Editing a minibinder against a cyanobacterial STAS-like domain

The surface covered on this target, a STAS-like domain-containing protein from Cyanophyceae, was mostly helical, mixing nonpolar and charged side chains, with a few loop residues alongside. A 63-residue minibinder lay across it using two helices. Every effect on binding described here came from a calculation on modelled structures, with nothing measured at the bench.

Target: MKFFNSFSVLGDDIVKIVVTEVVGGNLCICCGDGQKVYDRISAAFQAGKKAIVSFLGVKETVPAFMDTAIAQLYEHFTEEEIEAKLSAIDIDADGIDDIKNAVYWKKEYLKDPQRFREAARKSLGDEDE

Starting binder: NPSDEGLSPEDKAAVRRVRRRLRALRRGLIRYYKERGEYDPETTLAAFRAQALDWAQRIPKLP

Predicted complex (target, then binder):
């Protein structure tokens, strides 16, 4: 936290995103909240800026949140650009694993989206049983 | 799993991954409502179905 509050001056090239402020709580579950985080990262990248995403105060993330908040970037930006412009801070080992898992599976979805759409259709139908 | 019969190994793996995502989503929503003292099985299930559909619609559509 400290090293980026005083760097509003650096904010000309860096946007700091505080997840708990964006979500309005400490549980990061829904895709809609993930989209709010993604929109802020994407806007920074499109403005030629870097984004620092702070997970300070986050109690738990769910894979669906990370799929939308972070992994969605791989649909629109190259991996080289993402790794150059994105920094996730104040995140524990479980949150890091959630991001890594979300990114891995997003790349799999992109290779064969129809397979995963059909898998979702089948799973949502089975959920009603 | 009977619903998996006739699926390729890749399709079975995709179904397992989607189901894991959906289970984690449901558990998260249940926890969210329980921590707020607002858990109700019927309304939580309805919320889960809405969120699961939202998640599924975000699976990329590639040309």
């Amino acid at each position: 936290m400290k090293f980026f509050n005083s760097f509003s001056v650096l904010g000309d090239d860096i946007v700091k995103i505080v997840v708990t402020e964006v979500v309005g709580g400490n549980l990061c579950i829904c895709c809609g909240d993930g989209q709010k985080v993604y929109d802020r990262i994407s806007a920074a990248f499109q403005a030629g800026k870097k984004a620092i995403v702070s997970f300070l105060g986050v109690k738990e993330t769910v894979p669906a949140f990370m799929d939308t908040a972070i992994a969605q970037l791989y649909e629109h930006f190259t991996e080289e650009e993402i790794e150059a412009k994105l920094s996730a801070i104040d995140i524990d080992a479980d949150g890091i694993d959630d991001i890594k898992n979300a990114v891995y599976w997003k790349k799999e979805y992109l290779k064969d989206p129809q397979r995963f759409r059909e898998a979702a259709r089948k799973s949502l139908g089975d959920e009603d049983e | 799993n009977p619903s998996d019969e006739g699926l390729s190994p890749e399709d079975k793996a995709a179904v397992r991954r989607v189901r894991r995502r959906l289970r984690a989503l449901r558990r998260g929503l249940i926890r969210y409502y329980k921590e707020r003292g607002e858990y109700d099985p019927e309304t939580t299930l309805a919320a889960f179905r809405a969120q699961a559909l939202d998640w599924a619609q975000r699976i990329p559509k590639l040309p």

Each round started from, and was compared with, the best design so far. Edited residues always belong to the binder.

Round 1. A24->F and G28->A enlarged two helix 1 residues: A24 rested on target P63, and G28 grazed target I29 and V62. The changes hurt predicted binding badly. A28 met target V62, but F24 hardly reached target P63, and binder R21 lost its hydrogen bond to target N101. This stretch may have had little room for bulk.

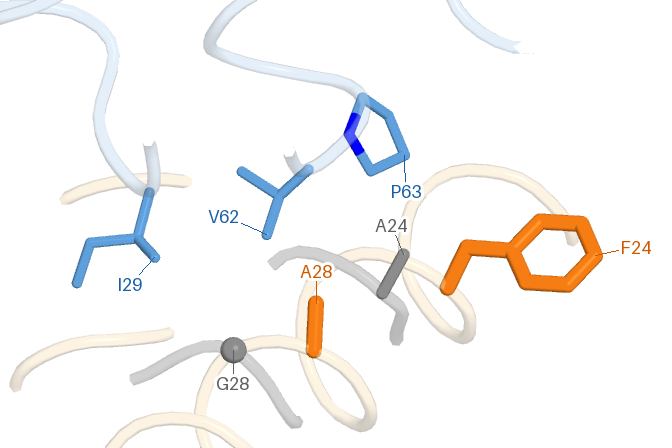
G28->A and A24->F near target I29, V62 and P63, with old side chains gray, new ones orange and target residues blue. Throughout, dashed lines are the polar contacts of just the one model drawn; the text goes by what most predictions agree on, which may be fewer bonds.

Round 2. V15->N, R19->K and G28->N altered a valine lying on target A119, an arginine paired with target D126, and the same glycine. Together they produced a large loss in computed binding. The variant could not be placed reliably on the target, so there were no contacts to explain why.

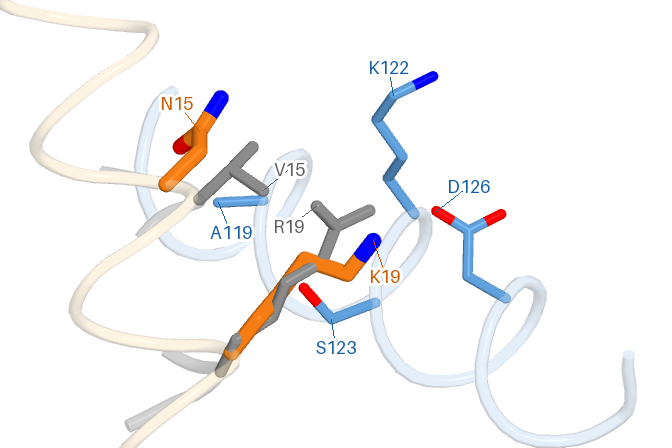
V15->N and R19->K laid onto the earlier design's pose, with target A119, K122, S123 and D126.

Round 3. D11->M replaced the salt-bridge partner of target R115, and D54->E lengthened a residue skimming target C31 and G32. Predicted affinity fell steeply. M11 lay against target R115, E118 and A119, and E54 against target C31, while binder R21 again lost its bond to target N101. The added packing probably could not repay the lost polar interactions.

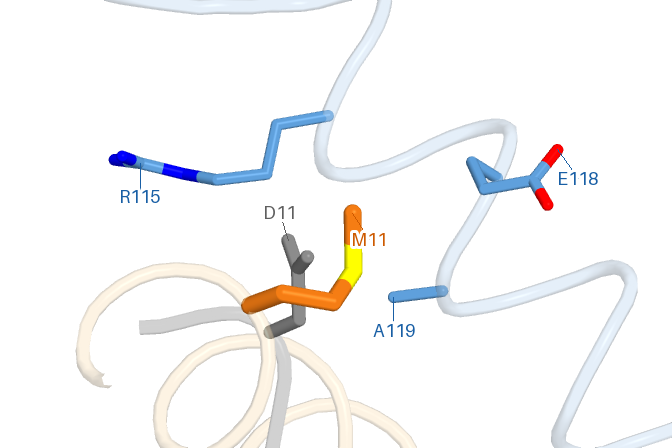
D11->M with target R115, E118 and A119.

Round 4. The edits were S8->E, R31->N and R49->N. S8 brushed target R115, R31 formed a salt bridge with target E60, and R49 had no consistent partner. The target was predicted to find this a far looser binder. No dependable bound arrangement emerged, leaving the cause open.

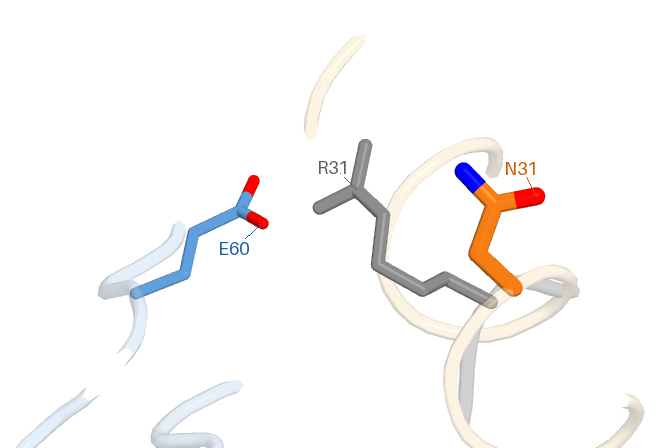
R31->N laid onto the earlier design's pose, with target E60.

Round 5. E10->A trimmed a residue touching target R115, and P60->F replaced a helix 2 proline lying against target E75 and L110. The pair helped predicted binding and was carried forward. A10 still touched target R115. F60 kept the backbone hydrogen bond to target R117 and settled among target Y109, F116 and A120. That aromatic, nonpolar patch plausibly suited a phenyl ring, although neither edit was tested alone.

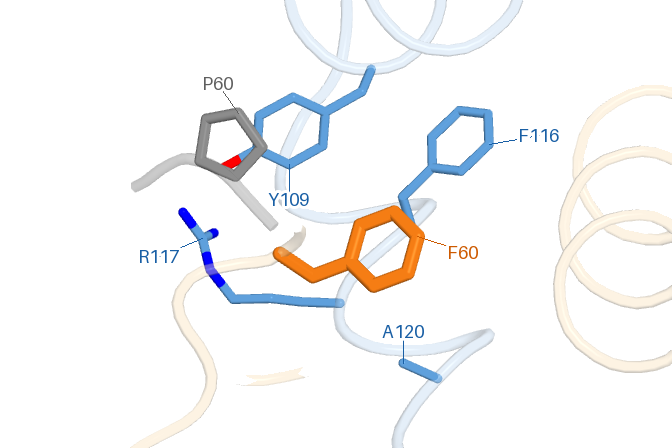
P60->F with target Y109, F116, R117 and A120, the old binder laid onto the new pose.

Round 6. A10->L enlarged the alanine beside target R115, and R58->Y replaced an arginine hydrogen-bonded to target Q35. Introduced into the best design so far, they produced a large predicted loss. L10 stayed on target R115, while Y58 contacted target C31, Q35 and T68 without the hydrogen bond. Binder R21 once more let go of target N101, suggesting that the new shapes had shifted the binder's seating.

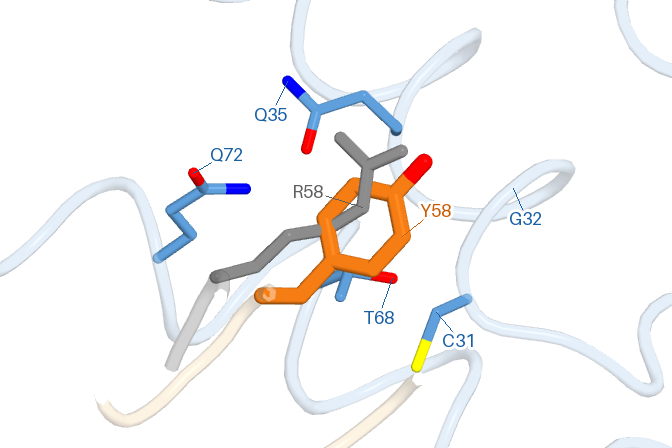
R58->Y with target C31, G32, Q35, T68 and Q72.

Round 7. R31->L, L53->F and A56->V came together. R31 paired with target E60, L53 had no regular contact, and A56 just reached target A120 and L124. Computed affinity stayed about level, and the edits were not kept. L31 lay on target L27 and E60, F53 on target L124, and V56 on target A120 and L124. The salt bridge seemed dispensable, unless the new packing offset its loss.

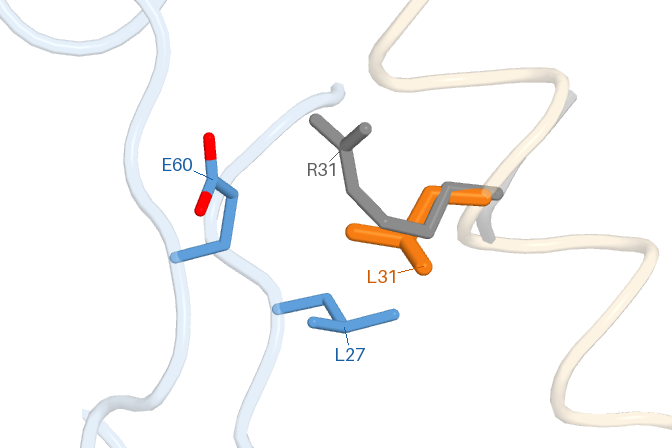
R31->L with target L27 and E60.

Round 8. The edits were V18->Y, R31->M and Q51->Y. V18 sat against target A119, A120 and S123, R31 paired with target E60, and Q51 touched target C30 while hydrogen-bonding to the target's C31 backbone. The modelled result was a much looser partner. Y18 lost target A119, M31 rested on target L27 and E60, and Y51 lost the hydrogen bond. Tyrosine may have been too large for position 18, though the other edits could share the blame.

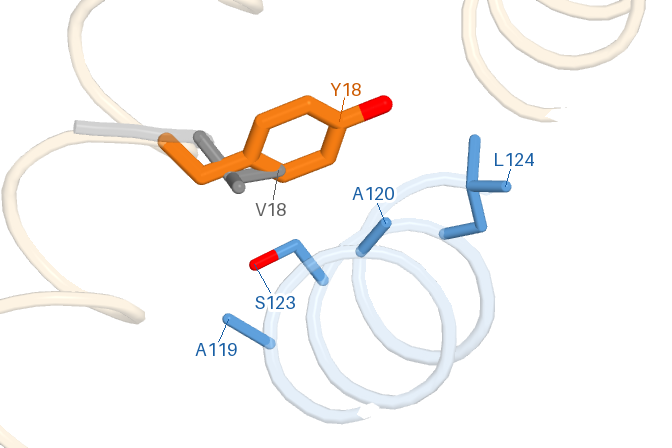
V18->Y with target A119, A120, S123 and L124.

Round 9. R17->H, Q51->E and I59->V changed an arginine on target W105, the glutamine at target C30 and C31, and an isoleucine on target D67 and Q72. The changes helped computed binding, and all three were carried forward. H17 touched both target W105 and F116, E51 kept target C30 without the backbone bond, and V59 kept target D67. A compact ring may have suited the aromatic neighbours of position 17, but no edit could be credited separately.

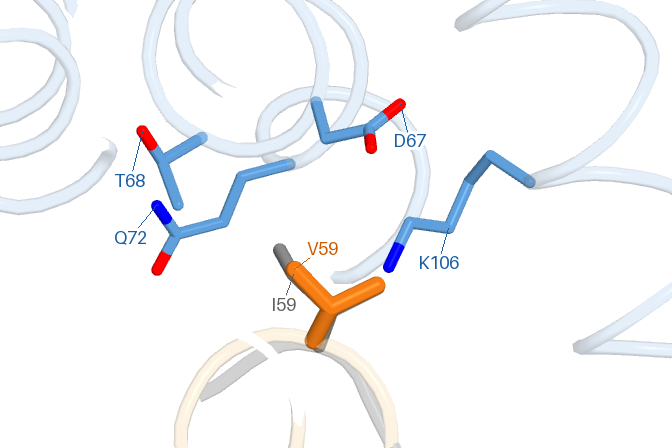
I59->V with target D67, T68, Q72 and K106.

Round 10. V18->I, R31->L and Y32->Q altered the valine on target A119 and S123, the arginine paired with target E60, and a tyrosine over target L27 and I29. They produced essentially no net change in predicted binding and were dropped. I18 added target A120, L31 traded the salt bridge for contact with target L27 and E60, and Q32 retained only target L27. Small gains and losses may have cancelled.

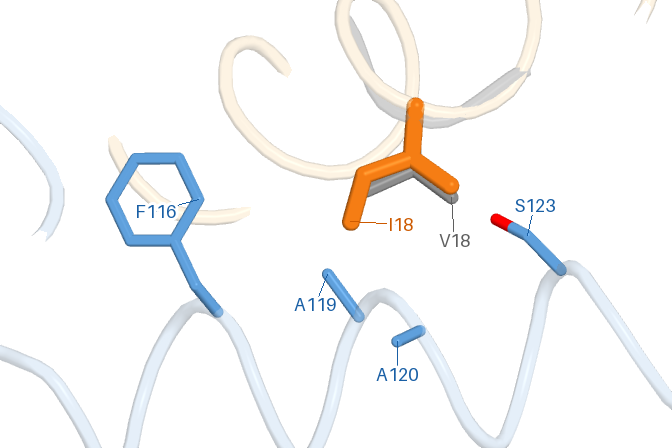
V18->I with target F116, A119, A120 and S123.

Round 11. V18->I, at the valine facing target A119 and S123, was combined with R49->K, whose arginine now formed a salt bridge with target E127. Predicted affinity stayed roughly level, so neither was kept. I18 again reached target A120, while K49 only skimmed target E127 and D128. Position 18 apparently tolerated an extra carbon.

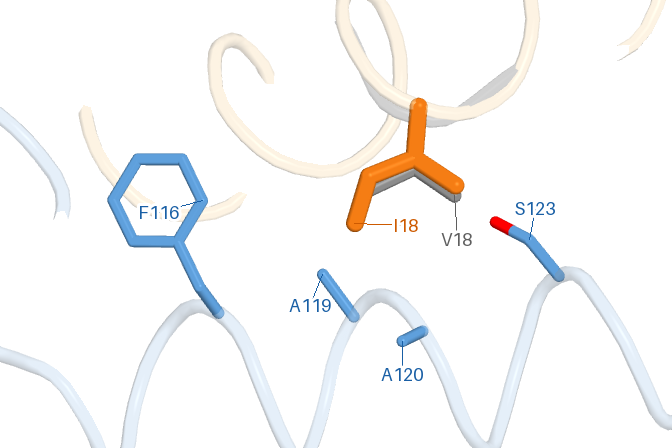
V18->I beside target F116, A119, A120 and S123.

Round 12. The edits were E35->D, R58->M and K61->Y. E35 and K61 formed salt bridges with target K59 and E75 respectively, and R58 lay along target C31, Q35 and T68. The target was expected to find this a much unchanged partner, and it was set aside. D35 kept its bridge, M58 kept the same neighbours, and Y61 hydrogen-bonded to target E75 and touched target Y109. Read alongside round 6, this suggested that flexibility mattered more than charge at position 58.

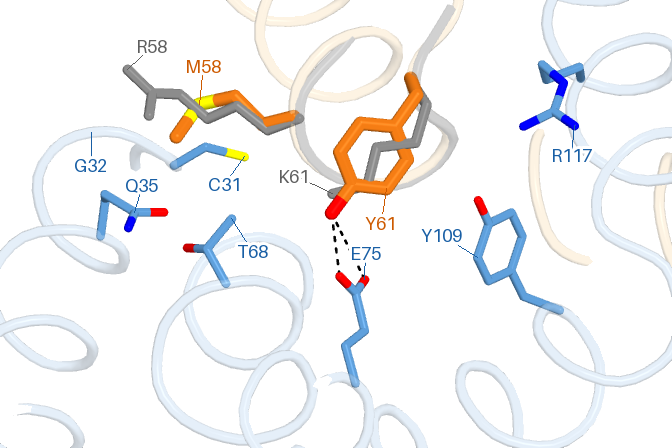
R58->M and K61->Y with target C31, G32, Q35, T68, E75, Y109 and R117.

Round 13. A13->V, F60->I and P63->Q replaced an alanine grazing target W105, the ring among target Y109, F116 and A120, and the binder's terminal proline near target R121. The changes were about neutral for predicted binding and were not adopted. V13 met target W105, and Q63 had no lasting contact. I60 lay against target Y109, F116 and R117, adding a backbone hydrogen bond to target Y109, so a branched hydrophobic residue seemed able to replace the ring.

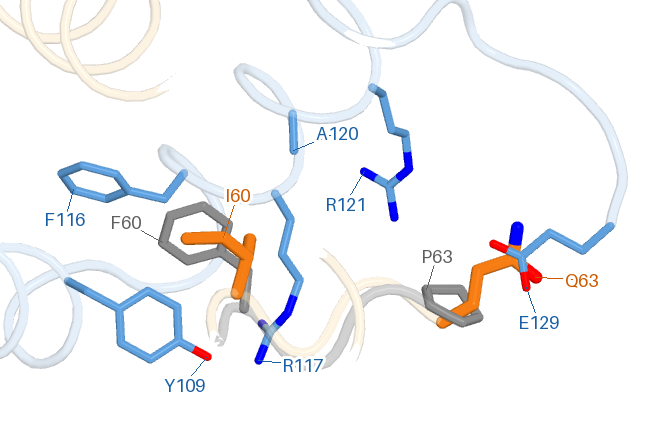
F60->I and P63->Q with target Y109, F116, R117, A120, R121 and E129.

Round 14. A10->E, H17->F and V59->T changed the alanine on target R115, the histidine on target W105 and F116, and the valine on target D67. They produced no clear change in computed binding and were left behind. E10 and F17 kept their predecessors' contacts, while T59 touched the target only lightly. Either ring appeared acceptable at position 17, and the uneventful return of glutamate hinted that position 10 had mattered little in round 5.

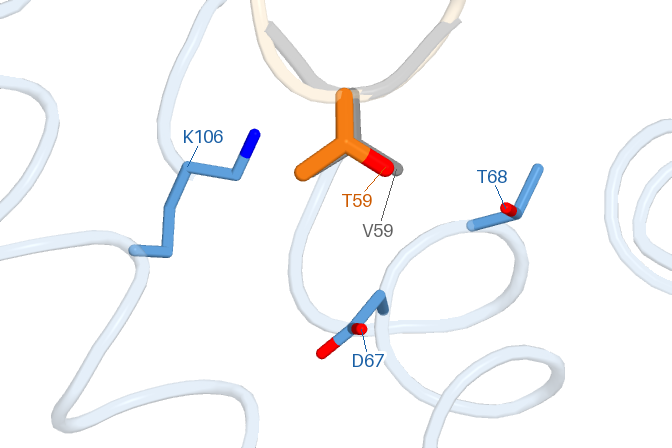
V59->T with target D67, T68 and K106.

Round 15. R20->F replaced a residue with no stable target contact, and Y32->Q replaced the tyrosine over target L27 and I29. Modelled affinity held about steady, and the best design so far stood. F20 merely brushed target P63, and Q32 kept both neighbours, suggesting that this loop did not require an aromatic partner.

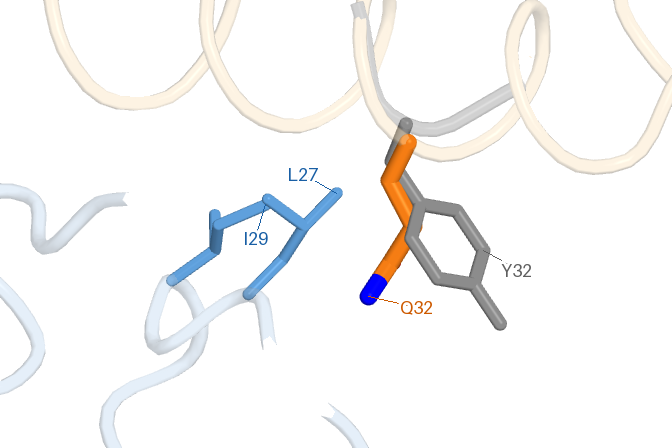
Y32->Q with target L27 and I29.

Round 16. A56->L enlarged the alanine just reaching target A120 and L124, and L62->Q replaced a leucine against target R117 and R121. The predicted result was a looser partner, which was discarded. L56 pressed on target A120 and L124, binder L22 lost target L124, and Q62 lost target R121. Since binder L22 had lost the same contact in the neutral round 7, excess bulk at 56 or reduced packing at 62 seemed the likelier cause.

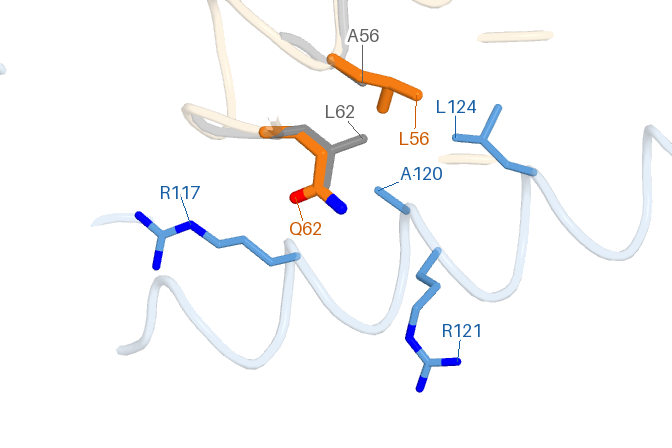
L62->Q and A56->L with target R117, A120, R121 and L124.

Round 17. Y32->Q, again at the tyrosine over target L27 and I29, came with D40->T, at a loop position lacking any regular target contact. The changes were roughly neutral for predicted binding and were not kept. Q32 touched only target L27 and T40 remained unengaged, further suggesting that the tyrosine contributed little.

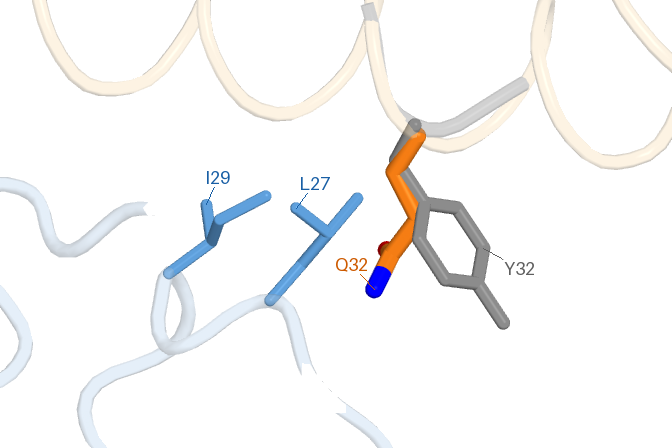
Y32->Q beside target L27 and I29.

The best design overall came from round 9 and carried E10->A, R17->H, Q51->E, I59->V and P60->F. It was predicted to bind far better than the start, with a confidently modelled interface.

Final binder: NPSDEGLSPADKAAVRHVRRRLRALRRGLIRYYKERGEYDPETTLAAFRAEALDWAQRVFKLP

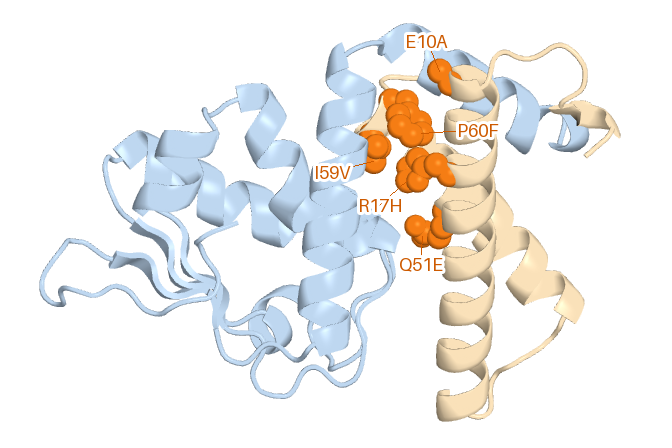
The final complex, with the target pale blue, the binder pale orange and side chains that differ from the start as orange spheres.

For this target, the predictions favored covering its aromatic patch from both binder helices: a ring (H or F) at 17 against target W105 and F116, and a sizeable hydrophobic residue (F or I) at 60 against target Y109 and F116. They also favored modest aliphatic residues along the target helix bearing A119, such as binder A14, V15 and either V or I at 18. Binder W55, on target C31, A64 and D67, looked central but was never varied.

Among polar contacts, the favored designs kept binder D11 paired with target R115, and binder R21 engaging target D67 and N101. Every variant seen to lose that N101 bond fared far worse. Binder positions 31, 32, 35, 49 and 61 each accepted an alternative without predicted gain, and 58 took a flexible R or M.

Because edits always came in groups, the warnings remain inferences. The predictions favored keeping binder positions 24, 28 and 56 small, keeping leucine at 62, and avoiding tyrosine at 18 and 58, or any added packing that came at the expense of the central polar contacts.